# Substitutions in an antibody Fv directed at a DUF2283 protein

A loop tryptophan was the most distinctive residue of the site on the target, a DUF2283 domain-containing protein from Pseudomonadota. Strands bearing acidic, polar and aliphatic side chains made up much of the remainder. All structures were predicted, and the outcomes were computed from their interfaces rather than measured.

Target sequence: MKITYDDQDDILHIEFSKEPIIKDVSHGWNVNIGFGTKGIVEITILEAKAGGYWPLENAKELLLLAA

Starting design: VH: EVQLVQSGAEVKKPGESLKISCKGSGDSKVRFNTGWVRQMPGKGLEWMGLIYEDDGATEYSPSFQGQVTISADKSITTAYLQWSSLKASDTAMYYCARSFGRVNLTLDSWGQGTLVTVSS VL: DIVMTQTPLSSPVTLGQPASISCRSSQSLLNSDGKILLSWLQQRPGQPPRLLIYEASNRHSGVPDRFSGSGAGTDFTLKISRVEAEDVGVYYCMQTVQFPLTFGGGTKVEIK

Structure prediction before any mutation:
């Protein structure tokens, strides 16, 4: 799992695997979850700090989604 | 925040080629899509098409299919709009607009616009 | 193509008074996830468009609460509760439920 936070643009990107993404699920304008055949591949969140997603205080919940 | 910076204004003659750019800020890992919107002088907005920057897939409005080429260079987070032969009727303001993912087409970010003037 | 029809074409409004802009689509804007994919854009004079409202009724980040969106099916409304000088411009509805993306013809809001 690789976590990248772009402080300049307030973008949180969480990469769970490198497999191809075959399905996207969006929440609002600013959250997208990419799925592969075996589960979540990535999560991207715009305005992550402003929206309360950064710092990752919900890391336990995100790790459970990756398992 | 995400910012889009477009290339500068262009003054061209009919028959010339042109390629204008839209550079995004941020990490190339984010799967953005970039759309292009035309606004003719004194007129409304017209969606031209978009490109999914992760795999280069494109969608064109039927009105613009075959008239322009939309492309991208993911390594520099830049999308392009290109004409092989400009017409005077291509005189317009051209905006890029961006969303991310394949389903989130809100057009939440817009570039400043590129004015293209085509006159003899 | 989904045709988006806006009324009025022009809306002169006294400063501090409300404005209401209508948008009608030629077919439903409801997607398979139950979301209404109708957006409102604002274009101030000499500026690019900016997103005001997404999914019919949700204000985009940084949009003042005097802007509100409503509607369902094929009939949608943008309201400005108290028009301010900075609200002068052209407002567009846009559907994103299917390609090609299509815009309404625009409504010019101006101070009279």
């Amino acid at each position: 799992m690789k976590i990248t936070y772009d402080d300049q643009d307030d973008i949180l990107h969480i990469e769970f695997s490198k497999e191809p993404i075959i399905k996207d699920v969006s929440h609002g304008w600013n959250v997208n979850i990419g799925f592969g055949t075996k589960g979540i591949v990535e999560i991207t969140i715009l305005e992550a700090k402003a929206g309360g997603y950064w710092p990752l205080e919900n890391a336990k919940e995100l790790l459970l989604l990756a398992a | 925040e995400v910012q889009l910076v477009q290339s500068g204004a262009e003054v061209k003659k009919p028959g010339e080629s042109l390629k204008i750019s839209c550079k995004g800020s941020g990490d190339s890992k984010v799967r953005f899509n970039t759309g292009w919107v035309r606004q003719m002088p004194g007129k409304g907005l017209e969606w031209m098409g978009l490109i999914y920057e992760d795999d280069g897939a494109t969608e064109y409005s039927p009105s613009f299919q075959g008239q322009v080429t939309i492309s991208a260079d993911k390594s520099i987070t830049t999308a392009y709009l290109q004409w092989s032969s400009l017409k005077a009727s291509d005189t317009a303001m051209y905006y890029c607009a961006r969303s991310f993912g394949r389903v989130n087409l809100t057009l939440d970010s817009w570039g400043q616009g590129t004015l293209v003037t085509v006159s003899s | 193509d989904i045709v988006m029809t806006q009324t009025p074409l022009s809306s002169p409004v006294t400063l501090g008074q409300p404005a209401s802009i209508s948008c009608r689509s030629s077919q439903s804007l409801l997607n398979s996830d139950g979301k209404i994919l109708l957006s409102w854009l604002q274009q101030r004079p000499g500026q690019p468009p900016r997103l005001l409202i997404y999914e019919a009724s949700n204000r985009h980040s940084g949009v003042p609460d005097r802007f509100s969106g409503s509607g369902a099916g094929t009939d949608f409304t943008l309201k400005i509760s108290r028009v301010e000088a900075e609200d002068v411009g052209v407002y567009y509805c846009m559907q994103t439920v299917q390609f090609p993306l299509t815009f309404g013809g625009g409504t010019k809001v101006e101070i009279k």

Antibody residues are prefixed VH or VL and numbered sequentially along each chain; unprefixed residues belong to the target. Each round was made from the best design so far and compared with it.

Round 1. VH phenylalanine 100 to glycine and VL tyrosine 54 to glutamate gave a much lower predicted affinity. VH Phe100, in CDR-H3, had rested against Asn30, Val31, Asn32, Thr44 and Leu46, while the framework residue VL Tyr54 lay against Gly28 and Trp29. The variant could not be placed reliably on the target. Removing both rings probably cost nonpolar packing, although their separate contributions were unresolved.

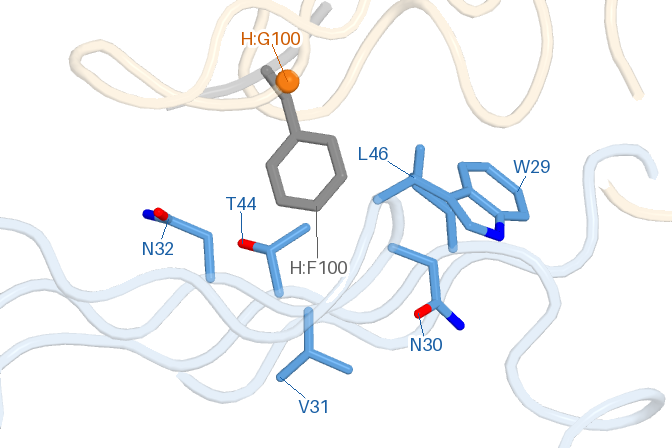
VH phenylalanine 100 to glycine, overlaid on the earlier pose near Asn30, Thr44 and Leu46, with the old side chain gray, the new residue orange and target residues blue. Here and below, any dashes link polar atoms that lie close in one sampled model; the text goes by what most predictions agree on, which may be fewer bonds.

Round 2. With VH valine 30 to threonine and VH aspartate 108 to arginine, predicted affinity was lower. VH Val30, in CDR-H1, had touched Ile11 and Thr44, and VH Asp108, in CDR-H3, had touched Trp29. No dependable model of the complex emerged. A hydroxyl beside Ile11 or a long cation beside Trp29 may have fitted poorly.

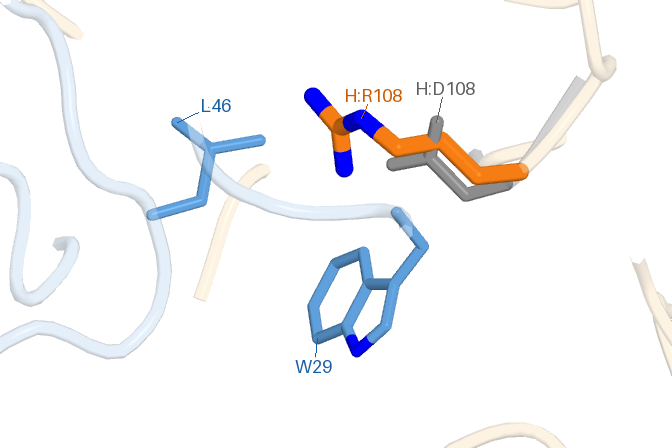
VH aspartate 108 to arginine, beside Trp29 and Leu46.

Round 3. VH phenylalanine 100 to proline, VH valine 103 to lysine and VL histidine 60 to phenylalanine lowered predicted affinity greatly. VH Val103, in CDR-H3, had only grazed Asp24 and Ser26, and VL His60, in CDR-L2, had leaned on Trp29. The new binding geometry was uncertain. Proline may have both sacrificed the packing of VH Phe100 and distorted its loop.

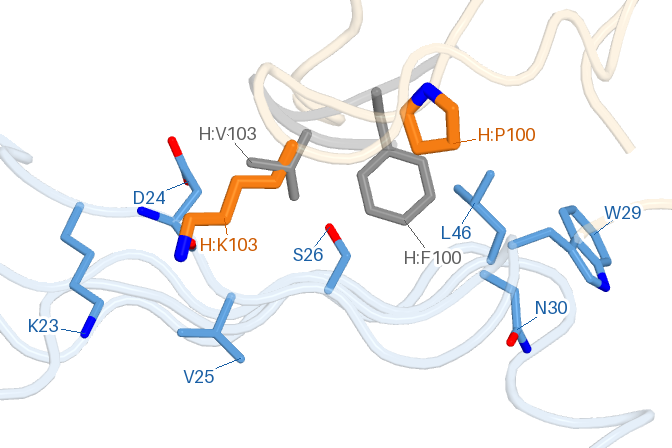
VH phenylalanine 100 to proline and VH valine 103 to lysine, overlaid on the earlier pose near Asp24, Ser26, Trp29 and Leu46.

Round 4. After VH lysine 29 to asparagine and VL histidine 60 to tryptophan, predicted affinity was far lower. VH Lys29, in CDR-H1, had hydrogen-bonded to Thr4 while lying near the similarly charged Lys2. Any relief of repulsion was apparently outweighed, perhaps by crowding from the larger ring beside Trp29, but the variant's placement was too uncertain to tell.

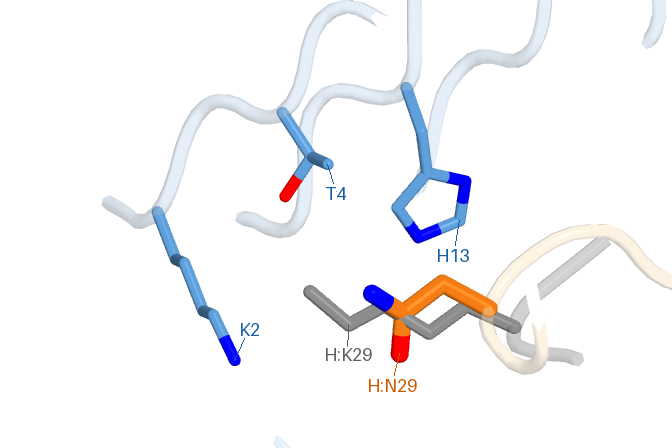
VH lysine 29 to asparagine, near Lys2, Thr4 and His13.

Round 5. VH lysine 29 to leucine, VH arginine 31 to tryptophan and VH phenylalanine 100 to glutamine left predicted affinity much lower. VH Arg31, in CDR-H1, had lain against Ile21 and formed salt bridges with Asp24 and Glu42. No trustworthy pose was obtained. Removing a cation from an acidic patch while making VH position 100 polar plausibly mismatched both surfaces.

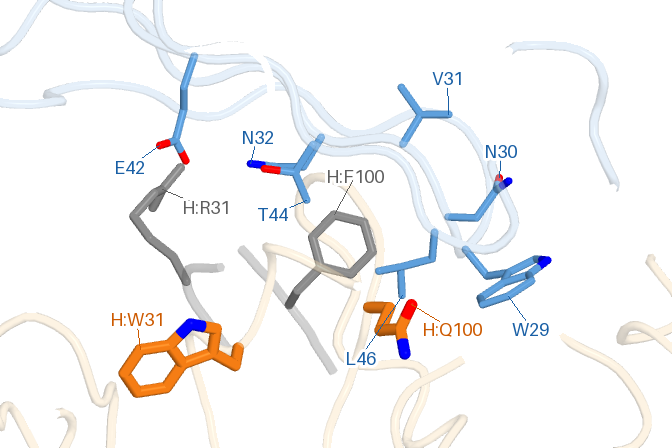
VH phenylalanine 100 to glutamine and VH arginine 31 to tryptophan, overlaid on the earlier pose near Asn32, Glu42, Thr44 and Leu46.

Round 6. VH arginine 31 to serine, paired with VH asparagine 104 to isoleucine, lowered predicted affinity. VH Asn104, in CDR-H3, had only skimmed Ser26 and Gly28. The new contacts could not be assigned, but a short, neutral serine could not have replaced the arginine's salt bridges. The starting design remained the best design so far.

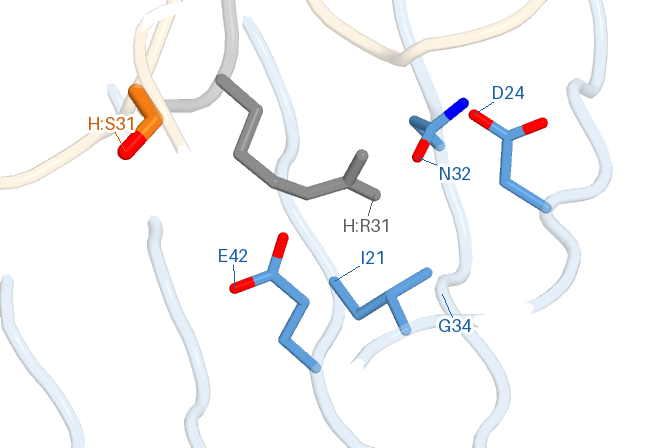
VH arginine 31 to serine, near Ile21, Asp24 and Glu42.

Round 7. VH aspartate 108 to leucine gave a higher predicted affinity. Both side chains contacted Trp29, but leucine presumably suited the indole better and avoided the cost of stripping water from a carboxylate. Elsewhere, the backbone of VH Arg102 gained a hydrogen bond to Asp24 and VL Ser61 met Trp29, while VH Lys29 lost its bond to Thr4 and VH Thr106 left Trp29. The substitution was carried forward.

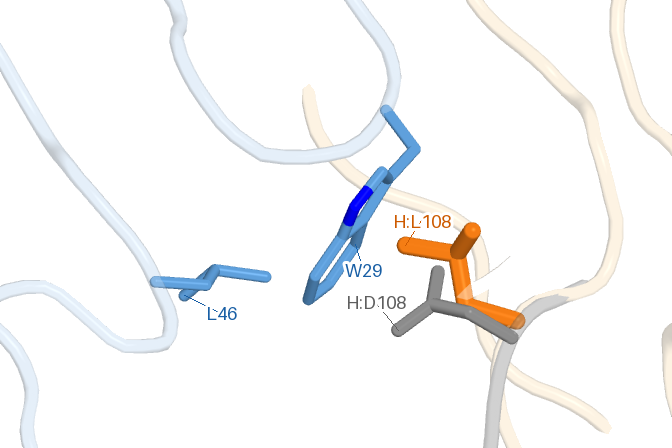
VH aspartate 108 to leucine, beside Trp29 and Leu46.

Round 8. For VH arginine 31 to lysine, VH asparagine 104 to proline and VL histidine 60 to phenylalanine, predicted affinity was lower. The lysine paired with Glu42 but reached neither Asp24 nor Ile21. The proline gave up the hydrogen bond that VH Asn104 by then made to the Gly28 backbone, whereas the phenylalanine stayed on Trp29. VH Val103 exchanged its contact with Asp24 for a backbone hydrogen bond to Ser26. The lost polar contacts were a plausible cause.

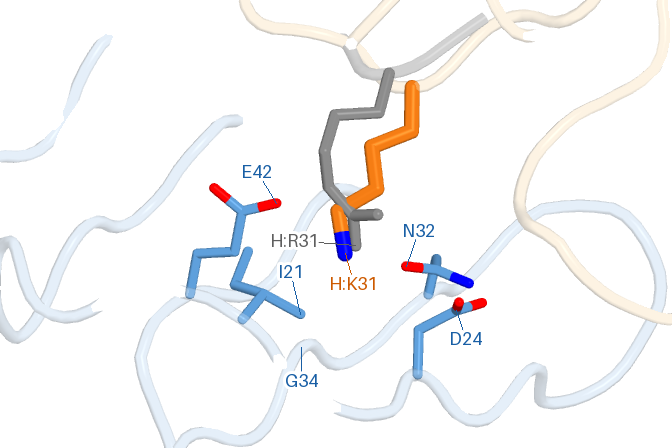
VH arginine 31 to lysine, near Ile21, Asp24 and Glu42.

Round 9. With VH valine 103 to serine and VH threonine 106 to isoleucine, both in CDR-H3, predicted affinity was higher. Where valine had merely rested on Asp24, serine hydrogen-bonded to it through both backbone and hydroxyl, and also bonded to the side chain and backbone of Ser26. Isoleucine reached Trp29, which threonine had ceased to touch, and VH Arg31 gained a hydrogen bond to Asn32. Each new side chain seemed to match its surroundings, so neither could take sole credit. Both were kept.

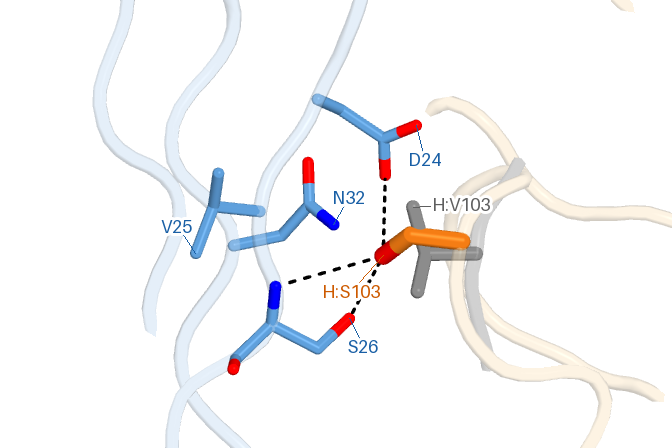
VH valine 103 to serine, near Asp24, Ser26 and Asn32.

Round 10. VH arginine 31 to lysine and VH serine 103 to valine made predicted affinity far lower. The lysine retained only the Glu42 salt bridge, the valine touched Asp24 without the serine's hydrogen bonds, and VH Lys29 lost a contact with His13. Depriving Asp24 of polar partners at both positions may explain the size of the fall.

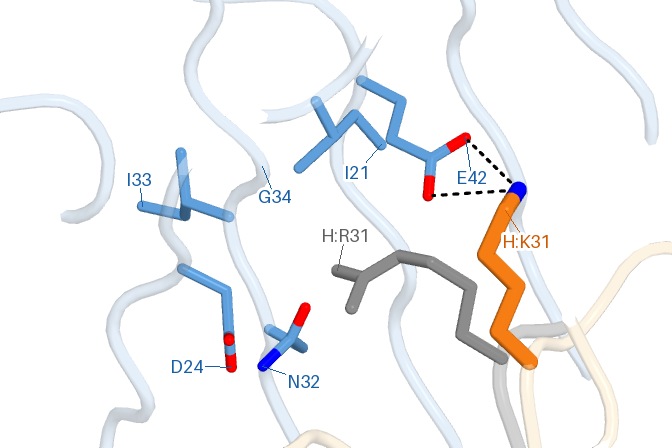
VH arginine 31 to lysine, near Asp24, Asn32 and Glu42.

Round 11. VH glycine 26 to aspartate, VH aspartate 27 to serine and VL lysine 35 to aspartate resulted in lower predicted affinity. In CDR-H1, VH Ser27 hydrogen-bonded to Asp6 and Asp9 where aspartate had made little contact, but VH position 26 lost its backbone bond to Asp9. In CDR-L1, VL position 35 lost its bond to the Ser26 backbone. The bonds from VH Arg31 to Asn32 and from the VH Ser103 backbone to Asp24 also disappeared. Neither new aspartate found a lasting partner, perhaps because the site was already acidic.

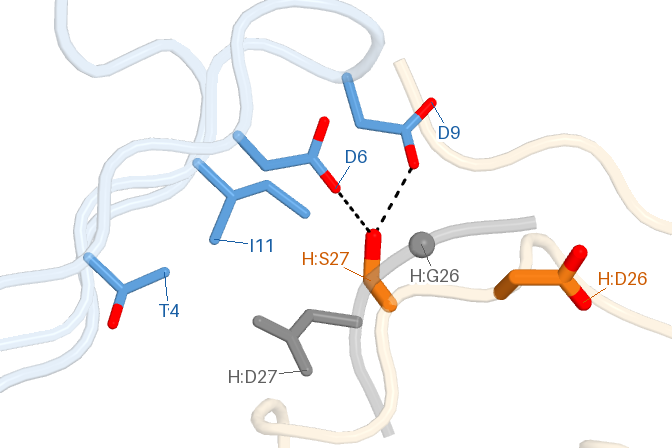
VH aspartate 27 to serine and VH glycine 26 to aspartate, near Thr4, Asp6, Asp9 and Ile11.

Round 12. VH arginine 31 to lysine and VH phenylalanine 100 to leucine left predicted affinity essentially unchanged. The lysine held none of the arginine's contacts, while the leucine kept Asn32, Thr44 and Leu46 but not Asn30 or Val31. VH Phe32 met Ile11, and VH Ser103 traded its bonds to Ser26 for bonding to the Asp24 backbone. Leucine may have offset a cost of lysine, but the contacts did not readily explain the result. Neither substitution was retained from this round.

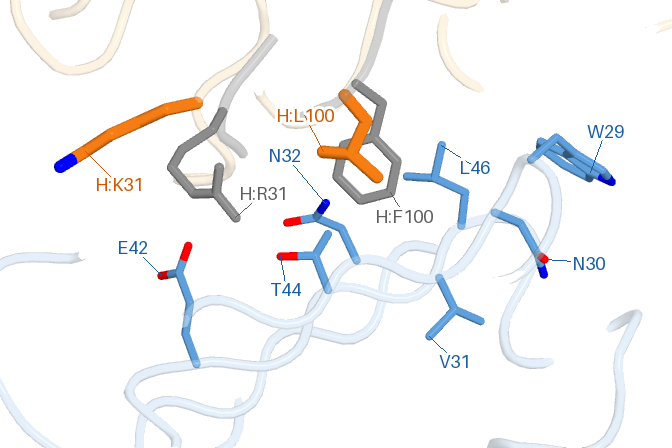
VH phenylalanine 100 to leucine and VH arginine 31 to lysine, near Asn32, Glu42, Thr44 and Leu46.

Round 13. VH arginine 31 to threonine, made alone, lowered predicted affinity. Threonine only brushed Glu42 and lost Ile21, Asp24 and Asn32, and VH Ser103 again released Ser26. This round isolated the value of the arginine, whose reach and broad guanidinium group probably let it span the acidic residues.

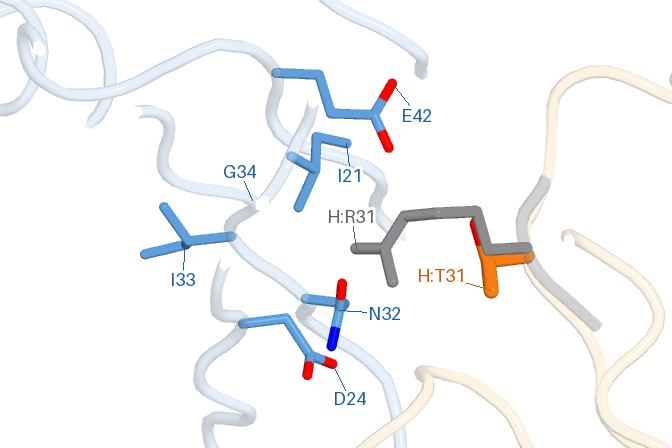
VH arginine 31 to threonine, near Ile21, Asp24, Asn32 and Glu42.

Round 14. Following VH glycine 26 to lysine, VH arginine 31 to threonine and VL histidine 60 to methionine, predicted affinity was lower. Methionine preserved the contact with Trp29, but neither new VH residue engaged the target consistently, and the backbone bond from VH position 26 to Asp9 was lost. Given round 13, removal of the arginine could have been sufficient.

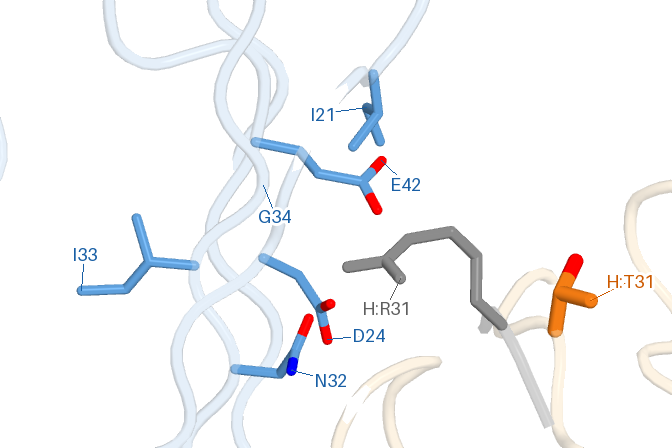
VH arginine 31 to threonine, shown with Ile21, Asp24 and Glu42.

Round 15. VH phenylalanine 100 to leucine, VH leucine 108 to tyrosine and VL serine 61 to arginine produced a higher predicted affinity. VH Leu100 kept all of the phenylalanine's partners except Val31, and VH Tyr108 reached Leu46 as well as Trp29. In CDR-L2, VL Arg61 gave up the serine's contact with Trp29 but lay against Glu47, replacing a hydrogen bond with a salt bridge. VH Asn104 settled against Ser26, while VH Glu1 lost backbone bonds to Gln8 and Asp9, and VH Val30 left Ile11. Wider packing and the new charge pair may have outweighed these losses, though no substitution was isolated. All were kept.

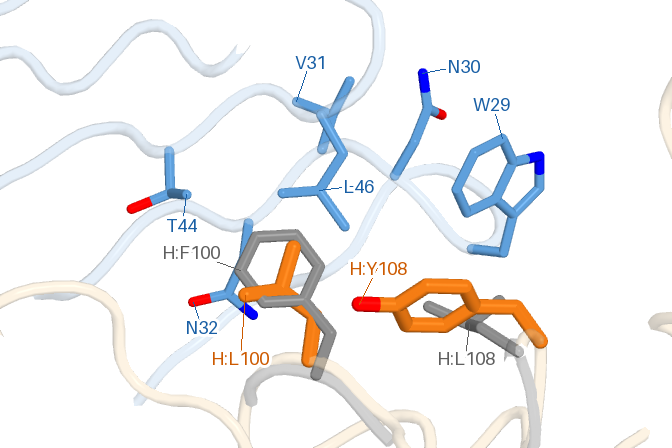
VH phenylalanine 100 to leucine and VH leucine 108 to tyrosine, near Trp29, Asn32, Thr44 and Leu46.

The round 15 variant was the best overall, differing from the start by VH Leu100, VH Ser103, VH Ile106, VH Tyr108 and VL Arg61. Its predicted affinity was much higher than that of the starting design, and its interface was modelled with moderate confidence.

Final design: VH: EVQLVQSGAEVKKPGESLKISCKGSGDSKVRFNTGWVRQMPGKGLEWMGLIYEDDGATEYSPSFQGQVTISADKSITTAYLQWSSLKASDTAMYYCARSLGRSNLILYSWGQGTLVTVSS VL: DIVMTQTPLSSPVTLGQPASISCRSSQSLLNSDGKILLSWLQQRPGQPPRLLIYEASNRHRGVPDRFSGSGAGTDFTLKISRVEAEDVGVYYCMQTVQFPLTFGGGTKVEIK

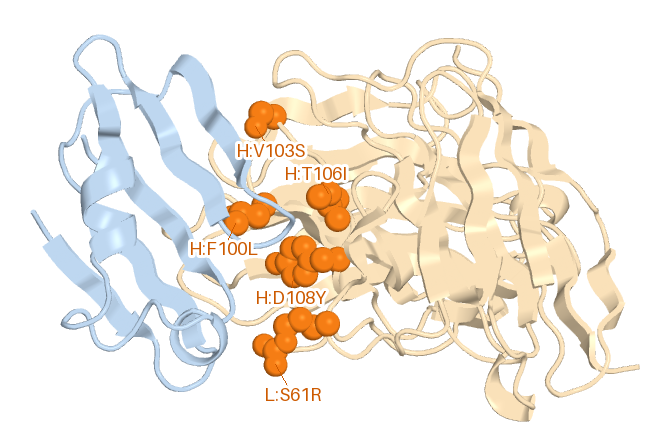
The whole final complex, with the target pale blue, the antibody pale orange and side chains that differ from the start as orange spheres.

Taken together, the predictions favored nonpolar or aromatic side chains around Trp29, supplied by VH Ile106, leucine or tyrosine at VH position 108, VL Tyr54 and VL His60. They also favored phenylalanine or leucine at VH position 100, over Thr44 and Leu46. The polar parts of the site were best served by cations and hydrogen-bond donors: VH Arg31 at Asp24 and Glu42, VH Ser103 at Asp24 and Ser26, VL Arg61 at Glu47, and the backbone of VH Gly26 at Asp9. The predictions disfavored threonine at VH position 31, and variants with lysine there at best broke even. On the weaker evidence of combined substitutions, they also argued against glycine, proline or glutamine at VH position 100, against replacing VH Gly26, and against adding carboxylates opposite this acidic site.